Client: The target is histidinol-phosphate aminotransferase from Slackia, possibly a single domain of it: MPAQNAMRMRDDLVDLEPYDPGACVQEVILSANENPFGVPRALREAMNEAVAQSAFNRYPDPLADALREDIASWHGVSRDCVIVGNGGDEIIFDLLLAFGGSQRTLIDCPPTFSIYALYAKLTGTNVVTIVRDETDFSIDCESVEKAAAQADLIMLTSPNNPTGNLVDPAWVQKLAASTDALVIVDEAYVEFAKEGSTCLPLVSSCGNVAVLRTFSKAFALAGARCGYLIGPADVVRGIAAVRQPYSVNVLSQAVARVAVQGRAAYQLDIEEIRRERARLIDRLSEIDGIEVWPSEGNFVLVRMPNASEVYERLRDRFSILVRNFSRSAGLKDCLRITVGTPGENQRVVSALDMLRKEMK

The starting minibinder is: HNNAWVQKQLAILMNGGLNDKQFSKVIGKVVGEDVSDDASKKELRKAIRKQLKEVDDAADDGDSDQEKADRDDYKRLLLVALDFAQ

Modelled complex:
């Protein structure tokens, strides 16, 4: 519990802590699902020129029309169905501002991205929690379908963070047809997933499906804080009405446009990450006492005894930073490991192998 | 880097204002002399795919780290060009 609140703070928020994971000073940083290769060199001059041409002294295009047109053209949708945000996190907040509130209900399926429930709390939105299977982290589809009759928003994640598994687009289509709720599929990791994984076609065929995407992961622009939603035009208008004015800065719009235009330049690195994911899973599965889940994202979930101590020893002795989920509900003794470069992945495997032998 | 740093990163990713004729000319220089200035997009895609295959066939396990990186950059820009030729 914080030692001090401002006496005027909302009573239901007084226990919130700032997000402060500390400095990432380790040699190997695999804690936030960042692209380990960075922006391809083939795109760097174009991004530098786009930044240099930007007028820092002027407010950006508030709706990012040019970037939205590029995204719309890329995905074969109307620009009216596209909105850009200051990361996907802002769009999630705006969804809950526009379509949530004290008389509204979000279905959340933990363990998943923690921001969904947090932002429901911040906006006063009620949450119905439908916990994933303890063993394979699959969604309880029947329970979600039943709860959907009285929900206003349903948040799905595919590939799921931190478990790596998908939802079936055919099931999402069935769910969307059975409810008036807005069904949102967070696809922040979909570029790493197998073919046929996206729910994007459902946006046009279902009137109540939206898809979230980001430039933070596959496109190596985590530092630019840029994401987008493709959804029904009325949902896009609702987000636009409540979002912070000018939330996406001129620099982020400029570099995101280059990433869209040059998107094929990322293909080799995405393929390398998929190969390294498979190799990492195989190697980790050989270490005694480590349970490894399959993944369609750029990360792998593992479980092992004393995971918090393993996390600390990786960080302090081996200069390897991963993500500790060991105290999160449903994720006891779990760590999430971002897929890095081949050298980084080898260091993780070697360190874990050594630690498991030593800690017996 | 070769080929005038892959014809200056495909005329700075086509936002440099290349019309269809200028694009065909850049692709012709990048992939060699197989492509006319008025080639169709289908002809451009064919030439680019041929060059991608030739790049892969020419790859050598003995290549230096720099040679591999330069080859990958060339392939990335060929893939971007292929995407623009849709």
């Amino acid at each position: 519990m914080p030692a001090q609140n401002a006496m005027r703070m909302r009573d239901d928020l007084v226990d919130l802590e700032p997000y402060d994971p500390g400095a990432c000073v380790q040699e190997v940083i695999l804690s936030a699902n960042e692209n380990p290769f960075g922006v391809p060199r083939a795109l760097r001059e174009a991004m530098n020129e786009a930044v240099a041409q930007s007028a820092f002294n002027r407010y950006p295009d508030p709706l990012a029309d040019a970037l939205r047109e590029d995204i719309a053209s890329w995905h074969g949708v109307s620009r009216d169905c596209v909105i850009v945000g200051n990361g996907g996190d802002e769009i999630i907040f705006d969804l809950l501002l526009a379509f949530g509130g004290s008389q509204r209900t979000l279905i959340d399926c933990p363990p998943t991205f923690s921001i969904y429930a947090l932002y429901a709390k911040l906006t006063g939105t009620n949450v119905v929690t439908i916990v994933r299977d303890e063993t394979d982290f699959s969604i309880d589809c029947e329970s979600v379908e039943k709860a959907a009759a009285q929900a206003d928003l349903i948040m799905l994640t595919s590939p799921n963070n931190p478990t790596g598994n998908l939802v079936d687009p055919a099931w999402v289509q069935k769910l969307a047809a059975s409810t008036d709720a807005l069904v949102i599929v967070d696809e922040a990791y979909v570029e790493f997933a197998k073919e046929g994984s996206t729910c994007l076609p459902l946006v046009s065929s279902c009137g109540n499906v939206a898809v979230l995407r980001t430039f933070s992961k596959a496109f190596a622009l985590a530092g630019a804080r840029c994401g987008y939603l493709i959804g029904p035009a009325d949902v896009v208008r609702g987000i636009a009405a409540v979002r912070q004015p000018y939330s996406v800065n001129v620099l982020s719009q400029a570099v995101a446009r280059v990433a869209v235009q040059g998107r094929a330049a990322y293909q080799l690195d995405i393929e390398e990450i998929r190969r390294e994911r498979a190799r990492l899973i195989d190697r980790l599965s050989e270490i005694d006492g480590i349970e490894v889940w399959p993944s369609e994202g750029n990360f792998v979930l593992v479980r092992m005894p004393n995971a918090s101590e393993v996390y600390e020893r990786l960080r302090d002795r081996f200069s390897i930073l991963v993500r500790n989920f060991s105290r999160s509900a449903g994720l006891k003794d779990c760590l999430r490991i971002t897929v890095g470069t081949p050298g980084e992945n080898q260091r993780v495997v070697s360190a874990l192998d050594m630690l498991r032998k030593e800690m017996k | 880097h070769n080929n005038a740093w892959v014809q200056k990163q495909l005329a700075i990713l086509m936002n440099g204002g290349l019309n269809d004729k200028q694009f065909s000319k850049v692709i012709g220089k990048v992939v060699g002399e197989d492509v006319s200035d008025d080639a169709s997009k289908k002809e451009l895609r064919k030439a680019i795919r041929k060059q991608l295959k030739e790049v892969d066939d020419a790859a050598d396990d003995g290549d230096s780290d720099q040679e591999k990186a330069d080859r990958d950059d060339y392939k990335r820009l060929l893939l971007v060009a292929l995407d623009f030729a849709q």

Consultant: All structures and binding changes here are computed predictions, not laboratory measurements.

Client: How does the binder fare with Ile12→Val + Arg76→His?

Consultant: This variant is far inferior by the score. In the parent, Ile12 lies against the target's Glu45, Ala46 and Glu49, while Arg76 touches target Ala265 and Leu268 and forms a salt bridge with Asp269. The variant cannot be placed reliably, so its contacts are unknown. Both side chains get shorter, and histidine is mostly uncharged, but either replacement could be responsible. The starting design remains the parent.

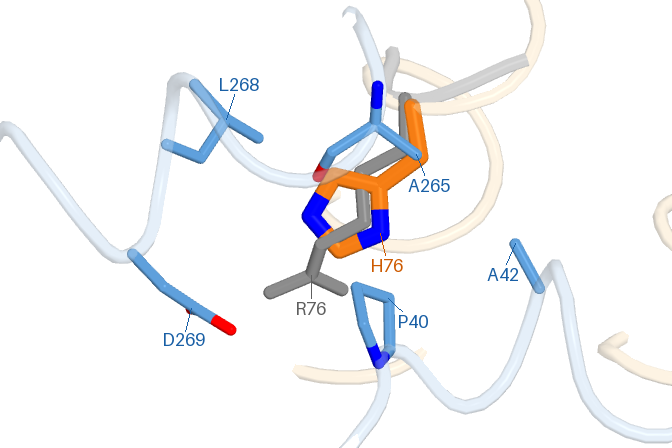
Arg76→His, with the old side chain gray, the new one orange, and target residues including Ala265, Leu268 and Asp269 blue. These views use one predicted model apiece and draw its polar contacts as dashes; the text goes by what most predictions agree on, which may be fewer bonds.

Client: What about His1→Trp + Val80→Phe?

Consultant: The calculation strongly disfavors it, and it is dropped. Binder His1 sits in a loop with no stable contact, whereas Val80, in helix 4, nestles against target Gly262, Ala264 and Ala265. Such small residues let a helix approach closely, so a phenyl ring may not fit. That is only an inference, since no dependable binding arrangement emerges and two positions change together.

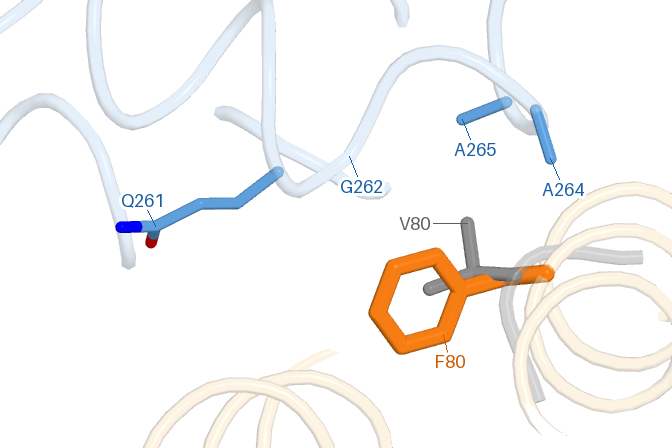
Val80→Phe beside target Gln261, Gly262, Ala264 and Ala265.

Client: And Asp83→Trp?

Consultant: It is predicted to diminish binding, so the parent stays. Asp83, in the binder's helix 4, forms a salt bridge with target Arg263. Tryptophan rests against that arginine but cannot pair with its charge, which probably contributes to the decline. The binder also shifts, exchanging several helix 1 contacts and losing the salt bridge from its Lys8 to target Glu45.

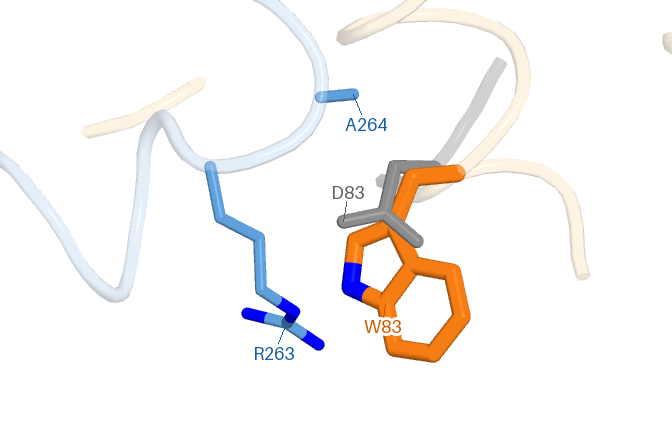
Asp83→Trp with target Arg263 and Ala264.

Client: What happens with Ile12→Arg + Phe84→Met?

Consultant: This pair is superior by the score and becomes the parent. Binder Ile12 gives up its contacts with target Glu45, Ala46 and Glu49, and Phe84 its contact with Gln261, yet neither new residue touches the target consistently. Instead the binder moves. Its Asn3 meets target Arg41, and its Gln7 touches Ala42 and hydrogen-bonds to the Glu45 backbone, while binder Lys8, Gln9 and Leu13 lose contacts. The new placement may help, but Asp83→Trp brings the same new contacts, so they cannot fully explain the gain. Neither replacement can be credited alone.

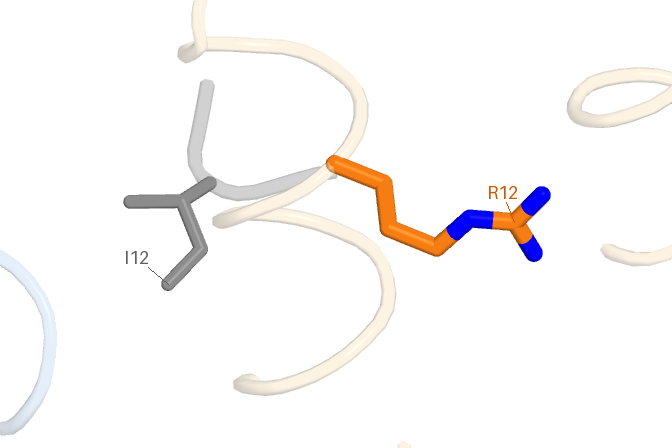
Ile12→Arg, with the old binder overlaid on the new placement and no target residue near enough to draw.

Client: How does Gln66→Arg + Arg76→Glu compare with that parent?

Consultant: It is predicted to diminish binding sharply and is set aside. In helix 4, the parent's Gln66 only grazes target Arg41. Its Arg76 does much more, contacting target Pro40, Ala42 and Ala265, hydrogen-bonding to the Ala265 backbone and pairing with Asp269. Glutamate would put a negative charge near that aspartate. Repulsion is plausible, although the variant has no trustworthy modelled position and Arg66 may contribute.

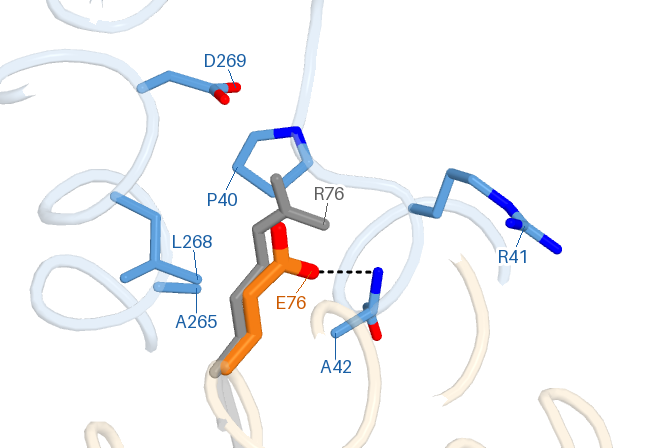
Arg76→Glu among target residues including Pro40, Ala42, Ala265 and Asp269.

Client: What does Asp83→Leu do?

Consultant: The variant is inferior by the score, so Asp83 stays. Leucine still touches target Arg263 and Ala264, but the salt bridge disappears. Binder Met14 and Leu79 also lose contacts, while Val6 and Gln7 gain some. Together with the tryptophan result, this suggests that nonpolar contact is a poor substitute for charge pairing here.

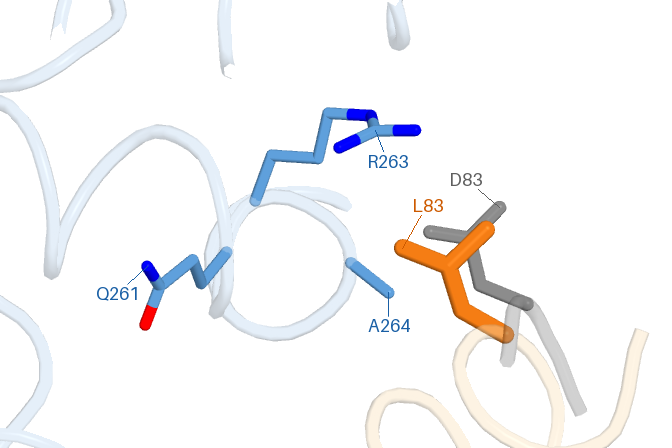
Asp83→Leu near target Gln261, Arg263 and Ala264.

Client: And Met14→Ser?

Consultant: This is disfavored by the calculation and is not kept. From helix 1, binder Met14 reaches target Leu43, Val258, Gln261 and Gly262, whereas serine merely brushes Gln261. A small polar side chain probably leaves this partly hydrophobic patch uncovered.

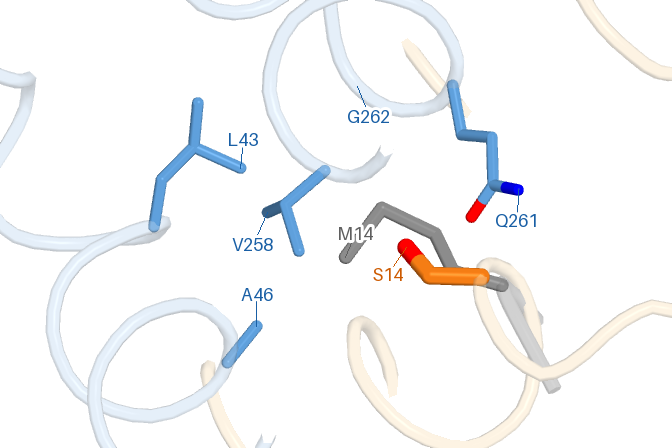
Met14→Ser with target Leu43, Ala46, Val258, Gln261 and Gly262.

Client: What is the result for Arg76→Lys?

Consultant: It is about level by the score, and the parent keeps arginine. Lysine preserves the salt bridge to target Asp269 and the contact with Ala265, and it touches Leu268. It gives up the backbone hydrogen bond and the contacts with target Pro40 and Ala42. The positive charge therefore seems to matter more than arginine's exact shape, though new contacts from binder Val6 and Ala11 may offset a loss.

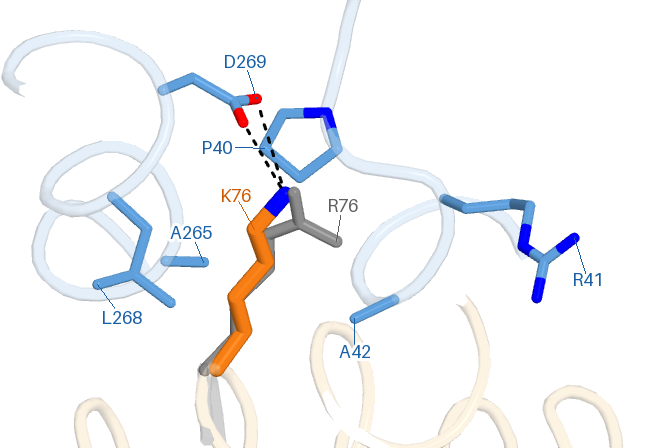
Arg76→Lys amid target residues including Ala42, Ala265, Leu268 and Asp269.

Client: How about Val80→Met + Asp83→Glu?

Consultant: That variant is far inferior by the score, and neither replacement is kept. Methionine touches the same target residues as valine, Gly262, Ala264 and Ala265, and glutamate retains the salt bridge to Arg263, though not the Ala264 contact. Elsewhere, binder Gln7 switches backbone partners and Met14 leaves target Leu43. These contacts do not explain so large a drop. Longer side chains may fit this close approach poorly, but their effects cannot be separated.

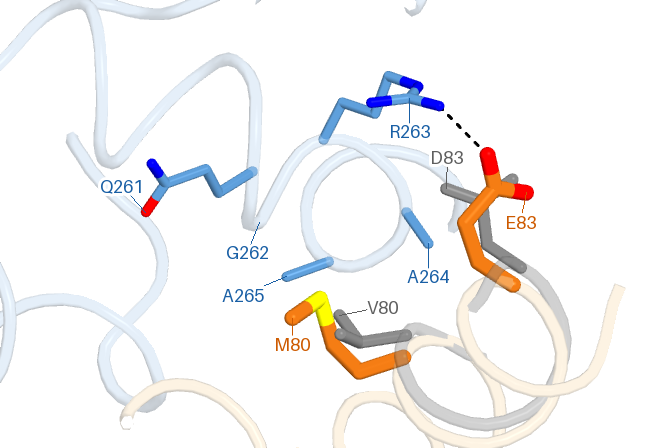
Val80→Met + Asp83→Glu along target residues Gln261 through Ala265.

Client: What comes of Asn3→Ser?

Consultant: It is predicted to boost binding and is carried forward. At this position early in helix 1, both residues touch target Arg41 and hydrogen-bond to it. The differences appear nearby, where binder Val6, Gln7 and Leu10 gain contacts with target Ala42, Arg41 and Leu43, respectively. The shorter side chain may let the helix settle closer while keeping its hydrogen bond.

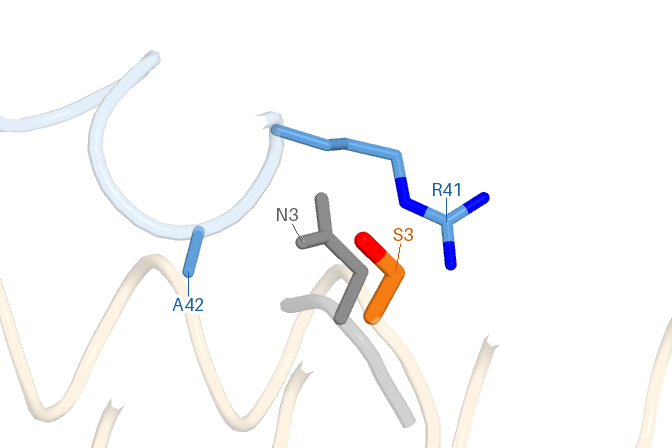
Asn3→Ser beside target Arg41 and Ala42.

Client: And Met14→Ile on that parent?

Consultant: The calculation favors it, making it the new parent. Isoleucine keeps the contacts with target Val258 and Gln261 but no longer reaches Leu43 or Gly262. Binder Asn15 gains a hydrogen bond to the target's Ala46 backbone, and binder Arg76 and Asp83 add contacts with Leu268 and Ala264, although a few others are lost. Given the serine result, position 14 seems to need hydrophobic bulk, and a compact branched shape may seat its neighbors better than methionine does.

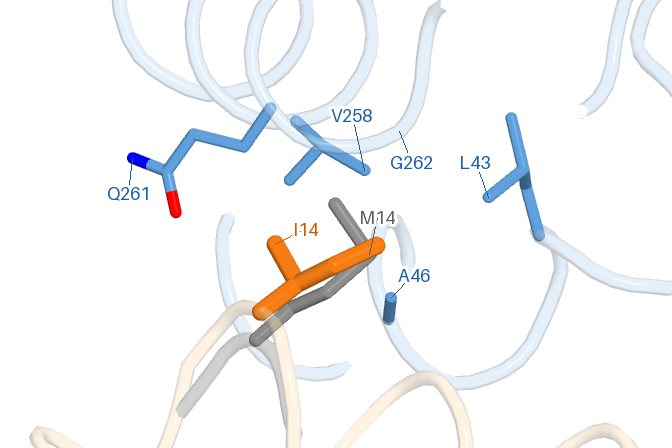
Met14→Ile facing target Leu43, Ala46, Val258, Gln261 and Gly262.

Client: What about Ser3→Thr?

Consultant: Predicted binding is essentially unchanged, so serine stays. Threonine also has a hydroxyl, and it likewise touches and hydrogen-bonds to target Arg41. Binder Gln7 moves its hydrogen bond from the backbone of target Glu45 to that of Arg41. The extra methyl group appears to be tolerated without a clear benefit.

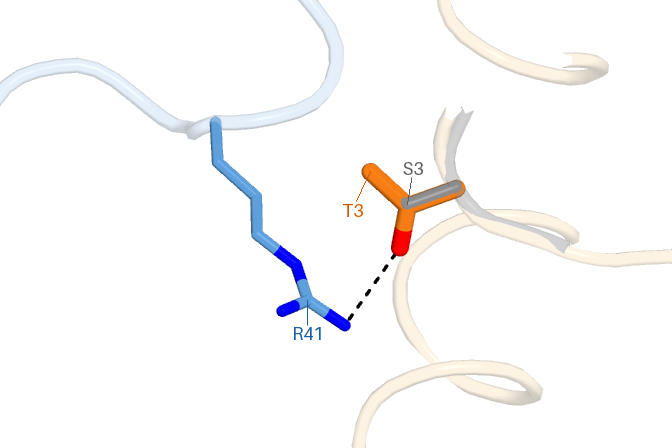
Ser3→Thr next to target Arg41.

Client: How does Ala11→Phe + Ile14→Gln fare?

Consultant: It is heavily disfavored by the calculation, and the parent stands. In helix 1, Ala11 fits against target Glu45 and Ala46, whereas phenylalanine contacts Glu49 instead. Glutamine still touches target Gln261 but trades packing against Val258 for a hydrogen bond to its backbone. Binder Asn15 loses its hydrogen bonds to target Ala46 and Glu49. The ring may displace Asn15, and glutamine may be too polar for its patch, but neither effect is isolated.

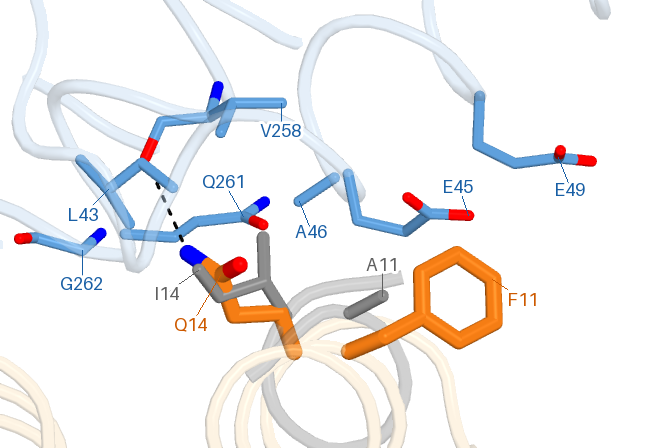
Ala11→Phe + Ile14→Gln with target residues including Glu45, Ala46, Glu49, Val258 and Gln261.

Client: Which design is best overall?

Consultant: The one carrying Asn3→Ser + Ile12→Arg + Met14→Ile + Phe84→Met. It is far superior to the start by the score, and its interface is predicted with confidence. Its sequence is: HNSAWVQKQLARLINGGLNDKQFSKVIGKVVGEDVSDDASKKELRKAIRKQLKEVDDAADDGDSDQEKADRDDYKRLLLVALDMAQ

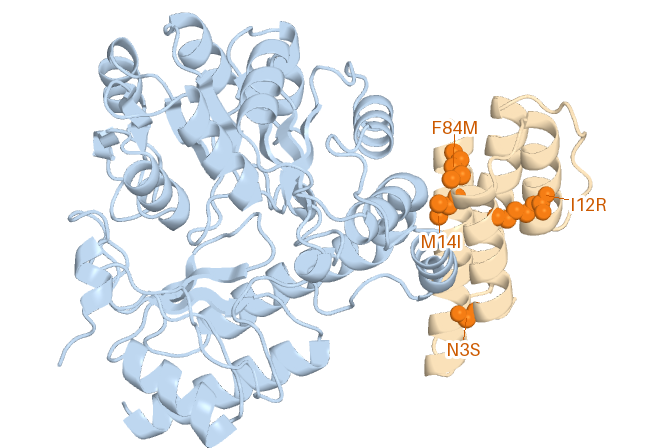
The whole final complex, with the target pale blue, the binder pale orange, and side chains that differ from the start as orange spheres.

Client: What does this target want from a binder?

Consultant: The predictions favor two helices fitted closely against the target's helical stretches at Arg41 to Glu49 and Val258 to Asp269. On binder helix 1, they favor serine or threonine at position 3 for target Arg41, and a hydrophobic residue at 14 for Val258 and Gln261, with isoleucine the best tried. Binder Leu10 and Ala11 supply packing, while Gln7 and Asn15 hydrogen-bond to the target's backbone. Binder Arg12 and Met84 are supported only as a pair.

On helix 4, the favored design matches charges: Asp70 and Asp73 with target Arg41, arginine or lysine at 76 with target Asp269, and Asp83 with target Arg263. Binder Val80 covers the small residues around target Ala264, and binder Asp72, Lys75 and Leu79 lie against target Leu268.

The predictions disfavor serine at binder position 14 and leucine or tryptophan at 83. With less certainty, because the evidence comes from paired replacements, they also argue against removing the positive charge at 76, enlarging 11 or 80, lengthening Asp83 to glutamate, or placing glutamine at 14.